Interviewer: The target is the DUF3887 domain-containing protein from Prevotellaceae, and the binder is a nanobody.
Target sequence: MIELKHKKYIIGIVLFSALFMGCGQDHQARSLIKDFVKSDMSIEDFDILQWSDIQSAHFVSDSIIQVMRQRAVECRQVKPSTKYHQRTDDLKFIHVKYVTHKDTVKQTFYLDDAMTGIVSFKTD
Starting nanobody, our first incumbent: QVQLVESGGGLVQAGGSLRLSCAASGSSVSKNSMGWYRQAPGKERELVAAIFPRGGTVYADSVKGRFTISRDNAKNTVYLQMNSLKPEDTAVYYCNFIQLRSSPPDDYDKEYWGKGTPVTVSS

Co-folded model of the target and the binder:
């Protein structure tokens, strides 16, 4: 009886701590992405429909980052002069779904581990 | 899954030329990014050239004007024409194939490598 109560209490504390730790990083990542879409992608008017949770990216090589960055230029989503944040060994990613006046857009954004800048993105 | 078969490496004198080939199977070269990397003994693997789905290309500064990447969609093959070869071009050359998935997450983006083809440029 007492062990069951302590286990439930410990589980509750872990869940609360995880939720609390995620809230500040969500706001930071979402703000960086919205600024990037407005400034670097030159999309002045858009409405966010959906955000994913922030997740760790484990299998993003330098080659994949280079391809994402070049594809964005080739698809005219960004200018060739676009500046990206330097990658860290661990990356974070988040999916976003938003609308412009014509289209629904689904994209995945990759950030450095500390979420100080955009490393790359791809259109889903 | 995607398989990459490289050919065309060998021994060549400085100033000479070689043409590397990378035949892909299991996915189209026209819809994905492909490239050539090289690794010399004691050095890290470095990008040499890449070609993207819409035909854009990128080259390392050390090979610009001497190397040309191209593709033949009908043969599903990517080429690296290497002219004016120098001893410092000596390395194992690897074909690379990157398949970006539109959905789901990056855990499903795929990167494939060939086994490599050695190139030796003698002085």
């Amino acid at each position: 009886m007492i062990e069951l109560k302590h286990k439930k209490y410990i589980i509750g504390i872990v869940l609360f701590s995880a939720l609390f730790m995620g809230c500040g990083q969500d706001h930071q990542a979402r703000s960086l992405i919205k600024d990037f879409v407005k400034s670097d992608m030159s999309i002045e008017d858009f409405d966010i429909l959906q955000w994913s949770d922030i997740q760790s990216a484990h299998f993003v090589s330098d080659s994949i980052i280079q391809v994402m960055r070049q594809r964005a230029v080739e698809c005219r989503q960004v200018k060739p002069s676009t500046k990206y944040h330097q990658r860290t060994d661990d990356l974070k990613f988040i999916h976003v779904k938003y609308v412009t006046h014509k289209d629904t857009v689904k994209q995945t954004f990759y950030l450095d581990d500390a979420m100080t800048g955009i490393v790359s993105f791809k259109t889903d | 899954q995607v398989q990459l078969v490289e050919s065309g490496g060998g021994l060549v004198q400085a100033g000479g030329s070689l043409r590397l080939s990378c035949a892909a199977s299991g996915s189209s070269v026209s819809k994905n990014s492909m490239g050539w990397y090289r690794q010399a003994p004691g050095k890290e693997r470095e990008l040499v050239a890449a070609i993207f789905p819409r035909g854009g290309t990128v080259y390392a500064d050390s090979v610009k004007g001497r190397f040309t990447i191209s593709r033949d969609n009908a043969k599903n093959t990517v080429y690296l024409q290497m002219n004016s070869l120098k001893p410092e071009d000596t390395a194992v050359y690897y074909c690379n194939f990157i398949q970006l998935r539109s959905s789901p997450p990056d855990d499903y983006d795929k990167e494939y490598w060939g086994k490599g083809t050695p190139v030796t440029v003698s002085s």
Structures and binding outcomes here all come from a structure prediction model, not from experiments, and residues are numbered sequentially along each chain. Round one is E111D, in CDR3. Is it likely to gain or lose affinity?

Designer: The model can't settle on how the incumbent docks, so whatever Glu111 touches is unknown. E111D is likely to lose affinity, and the incumbent stays. The variant's pose is just as uncertain. Asp keeps the negative charge on a shorter side chain, so reach may matter, but no contacts are available to test that.

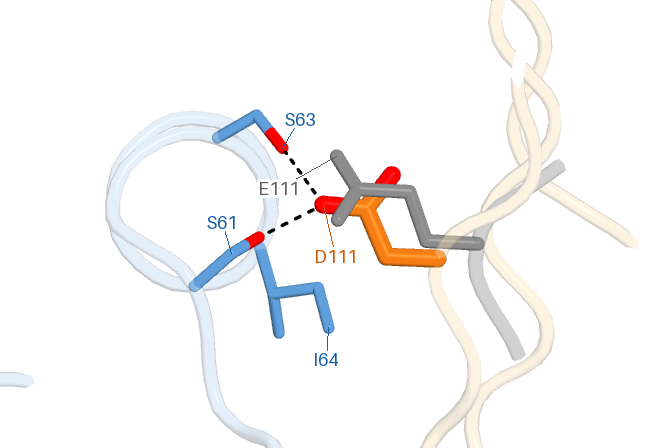
Close-up of E111D, with the old side chain in gray, the new one in orange and the target's Ser61, Ser63 and Ile64 in blue. Here and below, any dashes link polar atoms that lie close in one sampled model; some don't hold up in repeat predictions, and the text doesn't count them.

Interviewer: Next is F52R + D106L, one substitution in CDR2 and one in CDR3. Should I worry that it wrecks binding?

Designer: Neither Phe52 nor Asp106 has a contact we can trust yet. And yes, binding is predicted to worsen, so the incumbent stays. The new pose is no clearer. The pair swaps an aromatic for a positive charge and a negative charge for a greasy side chain, and nothing here separates the two effects.

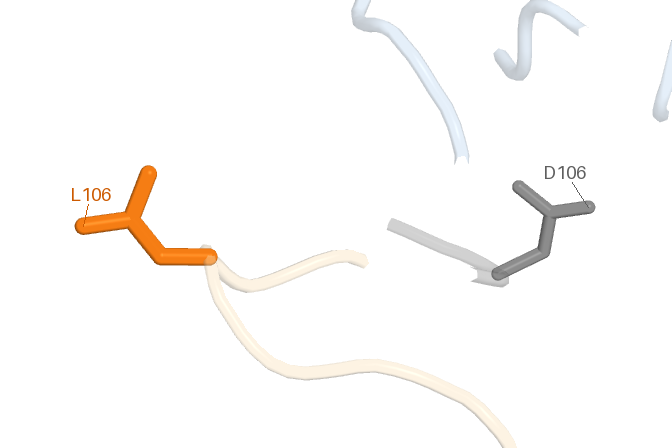
Close-up of D106L, with the old binder laid onto the new pose and no target residue close enough to be drawn.

Interviewer: Does D109F, in CDR3, render the binder less effective at binding the target?

Designer: Asp109's partners are also unknown at this stage. Yes, the variant is predicted to be less effective, and it is dropped. Phe brings bulk and gives up a negative charge, which may be the cost, though the docking remains too uncertain to show it.

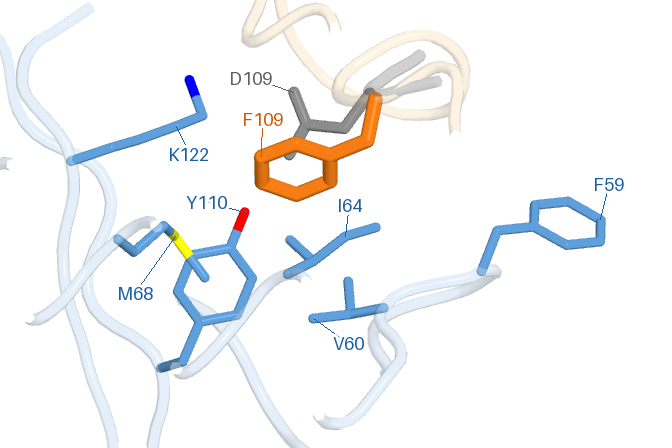
Close-up of D109F, with the target's Phe59, Val60, Ile64, Met68, Tyr110 and Lys122.

Interviewer: Now R54N, in CDR2. Gain or loss of affinity?

Designer: Arg54 has no dependable contacts in the incumbent. The substitution is likely to lose affinity, so Arg54 stays. Asn is shorter and uncharged, but with no reliable pose before or after, the model offers no contact to explain the drop.

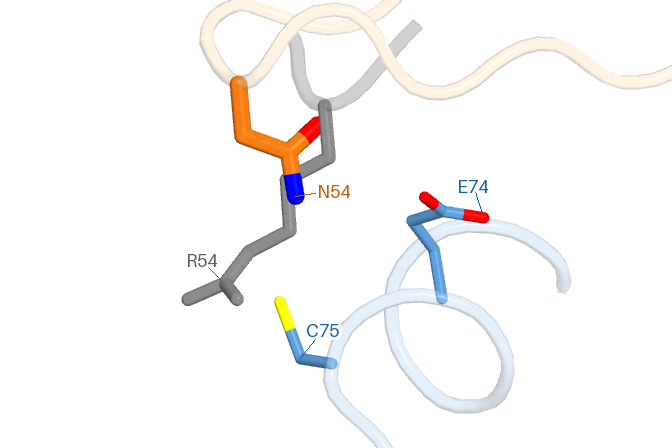
Close-up of R54N, with the target's Glu74 and Cys75.

Interviewer: The same position again, with a CDR3 partner: R54D + D106E. Might that wreck binding?

Designer: What Arg54 and Asp106 touch is still unresolved. Yes, binding is expected to worsen, and the incumbent is unchanged. One substitution reverses a charge while the other only lengthens an acid. The reversal looks more drastic on paper, but the round can't assign blame.

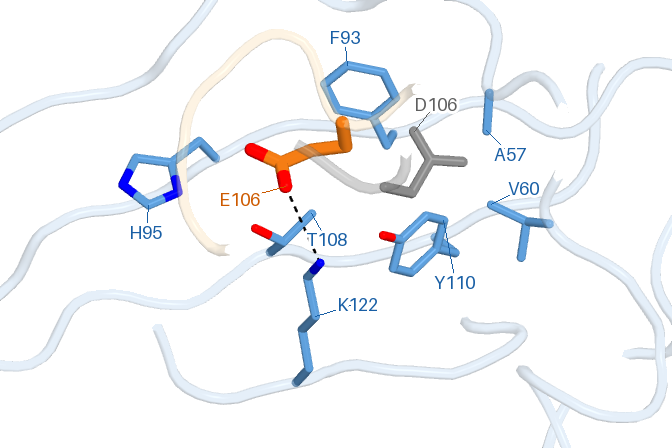
Close-up of D106E, with the target's Ala57, Val60, Phe93, His95, Thr108, Tyr110 and Lys122.

Interviewer: G56S + I98V pairs CDR2 with CDR3. Does it render the binder less effective?

Designer: Gly56 and Ile98 start with no contacts we can rely on. No: the variant is predicted to be far more effective, and it becomes the incumbent. A confident pose now appears. Ser56 hydrogen-bonds to the target's Glu74 through both its backbone and its side chain, and Val98 rests against the target's Val67. Ser gives position 56 a polar group that Gly lacks, which probably helps, but the two substitutions arrive together and the credit can't be divided.

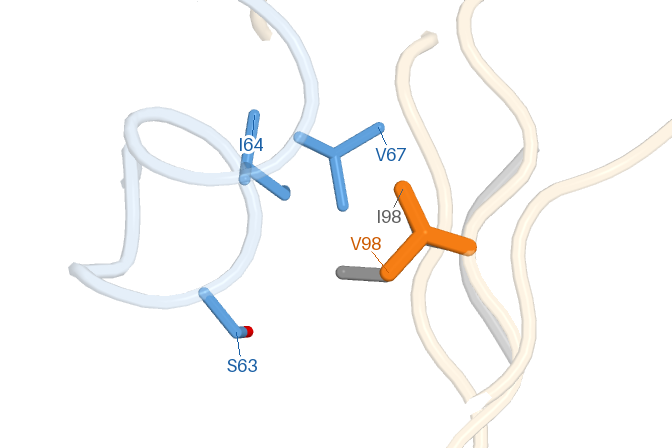
Close-up of I98V, with the target's Ser63, Ile64 and Val67.

Interviewer: With contacts to read, take F52V + R54T, both in CDR2. Gain or loss?

Designer: Phe52 packs against the target's Val67, Gln70 and Arg71. Arg54 makes a backbone hydrogen bond to the target's Glu74 and packs on Glu74 and Cys75, but its positive charge sits near the target's Arg71. The pair is likely to lose a great deal of affinity, and the incumbent stays. Val52 reaches only Gln70 and Glu74, while Thr54 keeps the Glu74 contacts. Nearby, Pro53 leaves Arg71, and Gly55 and Ser56 lose their backbone hydrogen bonds to Glu74. Val is smaller than Phe and not aromatic, a plausible part of the problem.

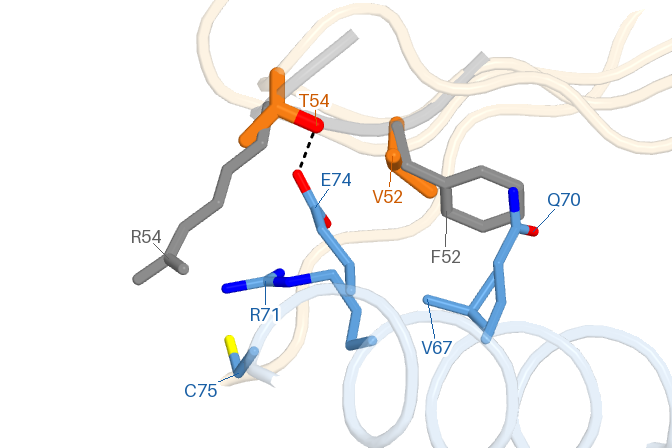
Close-up of F52V + R54T, with the target's Val67, Gln70, Arg71, Glu74 and Cys75.

Interviewer: S103G, in CDR3. Should I be worried?

Designer: Ser103 only grazes the target's His95. Yes, binding is predicted to worsen, so Ser103 stays. Gly103 brushes the target's Asp124 instead, and the binder's Asp109 gains packing on the target's Lys122. Those contacts don't explain the loss.

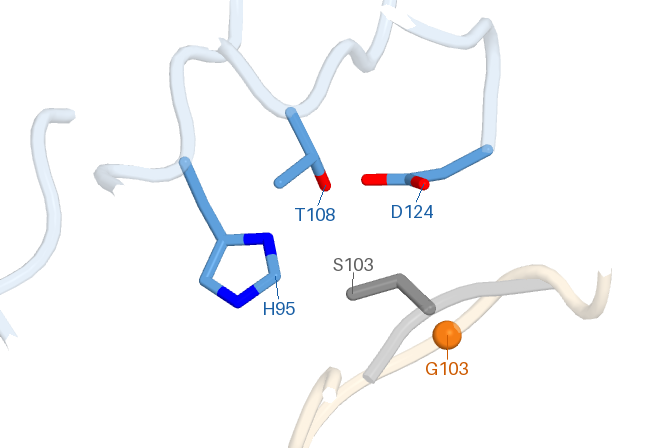
Close-up of S103G, with the target's His95, Thr108 and Asp124.

Interviewer: P105F + D107E, both in CDR3. Less effective?

Designer: Pro105 packs on the target's Phe93, while Asp107 has no lasting contact. Yes, the pair is predicted to be less effective and isn't kept. Phe105 makes only glancing contact with the target's Gln55 and Phe93, and Glu107 still touches nothing steadily. The larger ring may fit poorly where Pro packed, though the two substitutions weren't separated.

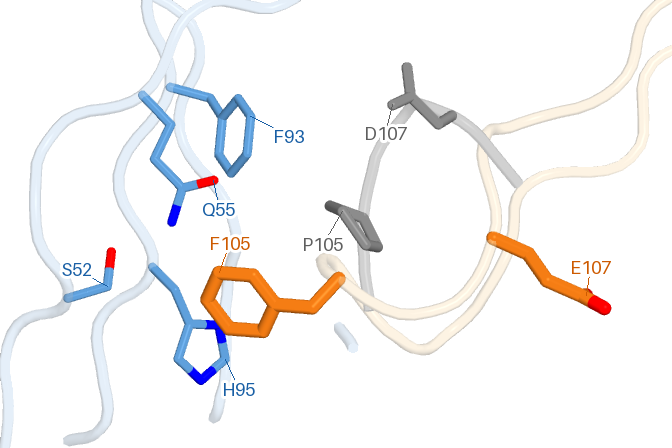
Close-up of P105F + D107E, with the old binder laid onto the new pose and the target's Ser52, Gln55, Phe93 and His95.

Interviewer: What about F52W + P105T?

Designer: Phe52 still packs on the target's Val67, Gln70 and Arg71, and Pro105 on Phe93. This pair is likely to lose much of the affinity, and the incumbent holds. The model no longer finds a confident pose, so there are no new contacts to compare. Trp may be too large for position 52, but Thr105 could be equally responsible.

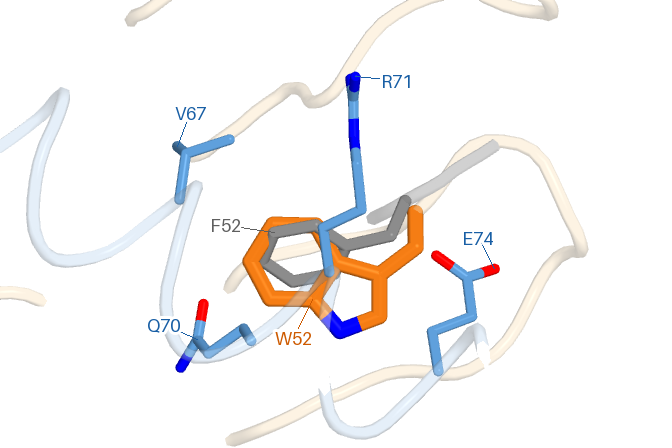
Close-up of F52W, with the target's Val67, Gln70, Arg71 and Glu74.

Interviewer: F52Y on its own, then. Might it wreck binding?

Designer: The old Phe52 contacts are those same three target residues. No, it should enhance binding, and Tyr52 is carried forward. It keeps all three packing contacts and adds a hydrogen bond to the target's Gln66, where the binder's Leu47 now packs too. Tyr is close to Phe in size and shape but has a hydroxyl, which likely accounts for the gain.

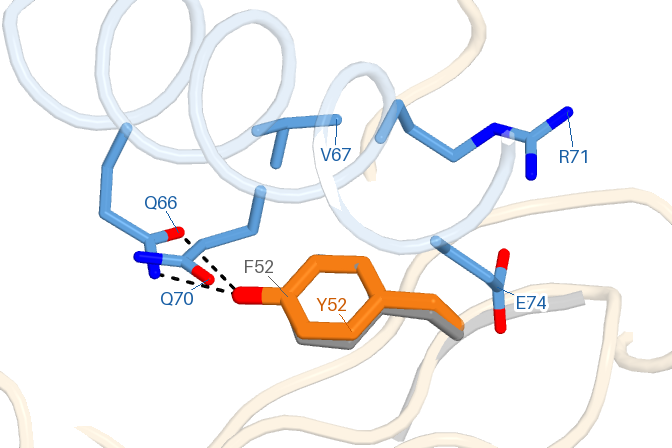
Close-up of F52Y, with the target's Gln66, Val67, Gln70, Arg71 and Glu74.

Interviewer: P105S, also alone. Does it make the binder less effective?

Designer: Pro105 packs on the target's Phe93. Yes, less effective by the model's estimate, so Pro105 stays. Ser105 has no steady contact with the target. It is smaller and more polar than Pro, so it probably offers Phe93 too little greasy surface.

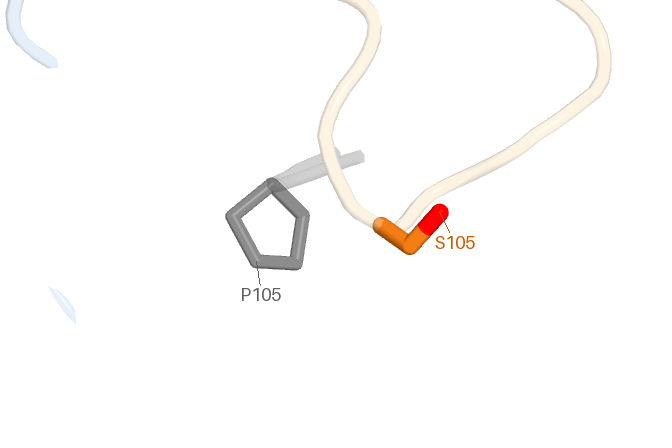
Close-up of P105S, with the old binder laid onto the new pose and no target residue close enough to be drawn.

Interviewer: P53D + G55R, in CDR2. Gain or lose?

Designer: Pro53 packs on the target's Arg71, and Gly55 makes a backbone hydrogen bond to the target's Glu74. The pair is likely to lose affinity heavily, and it is rejected. Asp53 does form a salt bridge with Arg71, but it also puts a negative charge near Glu74, and Arg55 barely meets Glu74. Ser56 gains a hydrogen bond to the target's Gln70, while Tyr52 loses Gln66 and Arg71 and Leu47 loses Gln66. The new salt bridge apparently doesn't repay those losses.

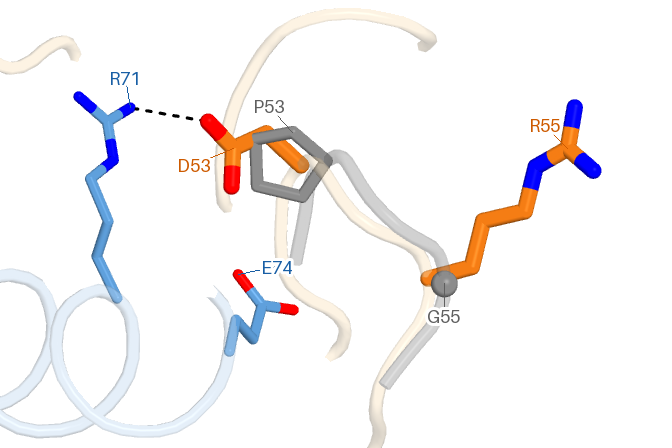
Close-up of P53D + G55R, with the target's Arg71 and Glu74.

Interviewer: Y52E + S103Q. Could this one wreck binding?

Designer: Tyr52 hydrogen-bonds to the target's Gln66 and packs on Val67, Gln70 and Arg71; Ser103 lightly touches His95 and Asp124. Yes, binding is predicted to worsen, and the incumbent stays. Glu52 gains a salt bridge with Arg71 but sits near the like-charged Glu74, and it gives up Gln66 and Val67. Gln103 finds no stable partner. Swapping an aromatic for a charge probably costs more than it returns, though Gln103 may contribute.

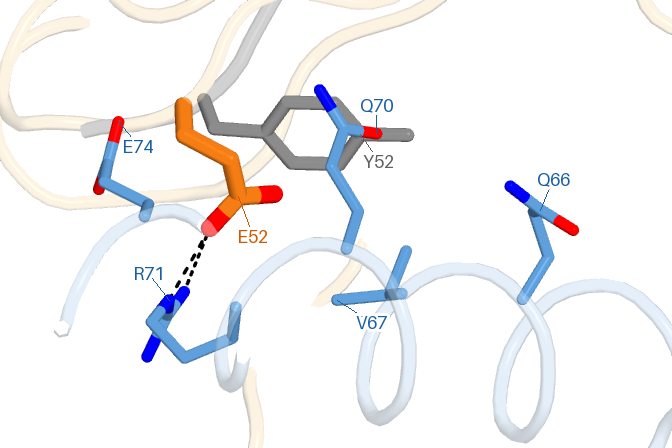
Close-up of Y52E, with the target's Gln66, Val67, Gln70, Arg71 and Glu74.

Interviewer: P53S + P105M. Less effective?

Designer: Pro53 packs on the target's Arg71, and Pro105 on Phe93. Yes, far less effective, the model predicts, so both prolines stay. Ser53 hydrogen-bonds to Glu74 through backbone and side chain but leaves Arg71. Met105 has no steady contact, Tyr52 loses Gln66 and Arg71, and Leu47 loses Gln66. CDR3 picks up new bonds to the target's His58 and Lys122, evidently without making up the difference. Losing Pro105 was already harmful in P105S, but the share due to Ser53 is unknown.

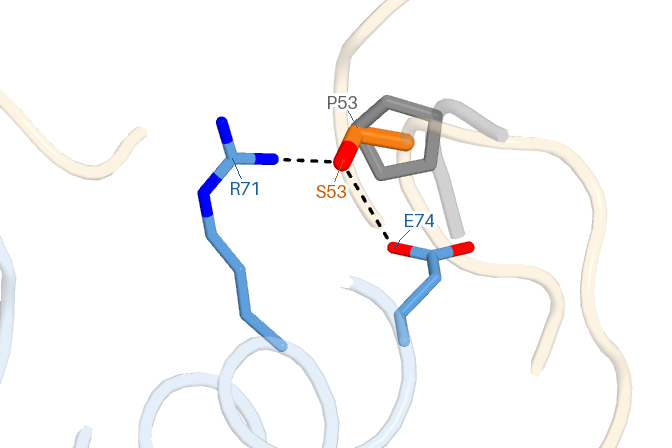
Close-up of P53S, with the target's Arg71 and Glu74.

Interviewer: S33G + E111S, joining CDR1 and CDR3. Gain or loss?

Designer: Ser33 packs on the target's Val67. Glu111 hydrogen-bonds to the target's Ser61 and Ser63 and packs on Ile64. The pair is likely to lose a large amount of affinity and isn't kept; the confident pose disappears. Ser111 is shorter and uncharged, so it may not replace Glu's contacts, but Gly33 also changes and the effects can't be separated.

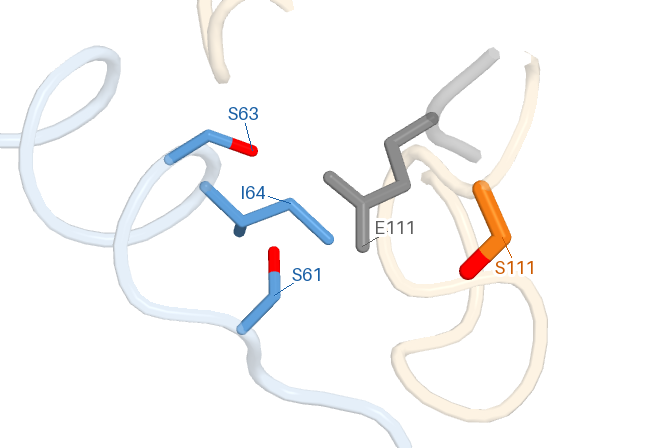
Close-up of E111S, with the variant laid onto the earlier design's pose and the target's Ser61, Ser63 and Ile64.

Interviewer: S102D, in CDR3. A worry?

Designer: Ser102 just brushes the target's Lys122 and Asp124. Yes, binding is predicted to worsen, and Ser102 stays. Asp102 gains a backbone hydrogen bond to Lys122, and Ser103 gains one to the target's Thr108, but Tyr52 loses its bond to Gln66. A negative charge near Asp124 may also be unwelcome.

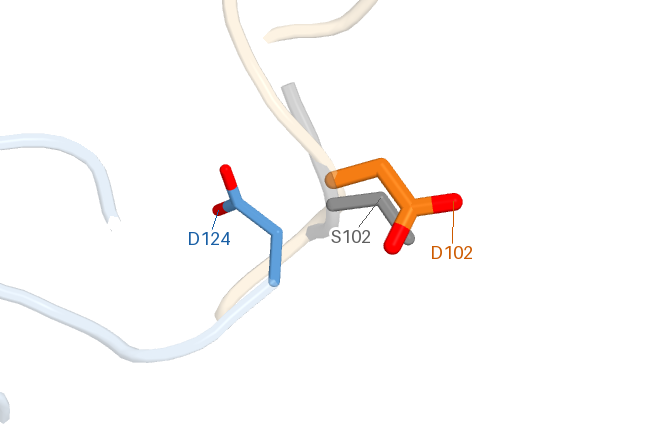
Close-up of S102D, with the target's Asp124.

Interviewer: And M34V + R54L: does it render the binder less effective?

Designer: Met34, in CDR1, has no steady target contact. Arg54 bonds through its backbone to the target's Glu74 and packs on Glu74 and Cys75, with its charge near Arg71. No, the pair is predicted to be more effective, and it becomes the incumbent. Leu54 keeps the backbone bond and the Glu74 packing, loses Cys75, and removes the like charge near Arg71. That relief may help, but it can't be the whole story, since uncharged Asn54 was predicted to be worse in the starting design. Val34 still touches nothing steadily, and its share is unknown.

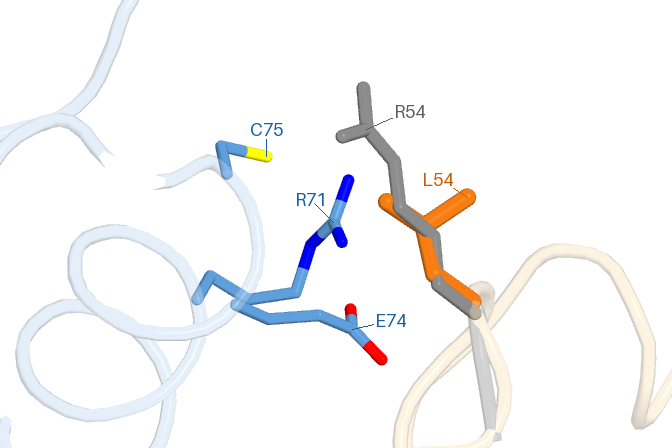
Close-up of R54L, with the target's Arg71, Glu74 and Cys75.

Interviewer: So which design finishes best?

Designer: This last incumbent, carrying M34V, F52Y, R54L, G56S and I98V. It is predicted to be far better than the start, with a confident interface.
Final sequence: QVQLVESGGGLVQAGGSLRLSCAASGSSVSKNSVGWYRQAPGKERELVAAIYPLGSTVYADSVKGRFTISRDNAKNTVYLQMNSLKPEDTAVYYCNFVQLRSSPPDDYDKEYWGKGTPVTVSS

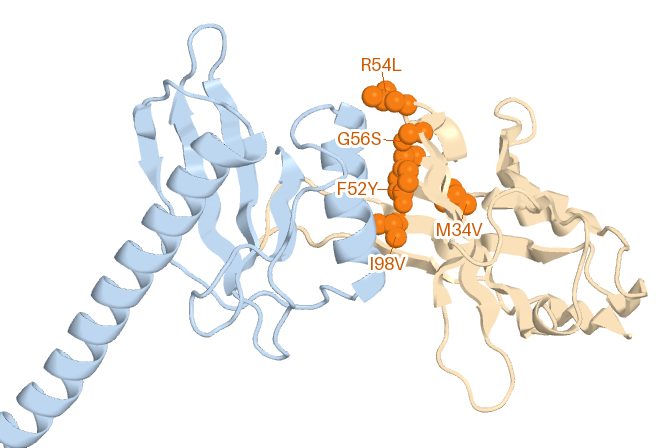
The whole final complex, with the target in pale blue, the binder in pale orange and the side chains that differ from the start as orange spheres.

Interviewer: What does this target want from a binder?

Designer: The predictions favor a CDR2 that lies along the target's helix from Gln66 to Glu74. Position 52 wants a Tyr: an aromatic that packs on Val67, Gln70 and Arg71 and can also bond to Gln66. Val, Trp, Arg and Glu all fared worse there, though each came with a partner. Next to it, Pro53 and Gly55 are best left alone, Leu suits 54 better than Arg, judging by a paired round, and Ser at 56 meets Glu74.

In CDR3, Pro105 should stay against Phe93; every replacement was predicted to be worse, including Ser by itself. A small greasy Val98 suits Ile64 and Val67. Acids belong at 109, which pairs with Lys122, and at 111, where Glu reaches Ser61 and Ser63 and even Asp was predicted to fall short. Ser102 and Ser103 touch little, yet the changes tried there didn't help.

Above all, avoid trading packing for a lone salt bridge to Arg71. Both acids that made one, Asp53 and Glu52, also sat close to Glu74, and both variants were predicted to bind less well.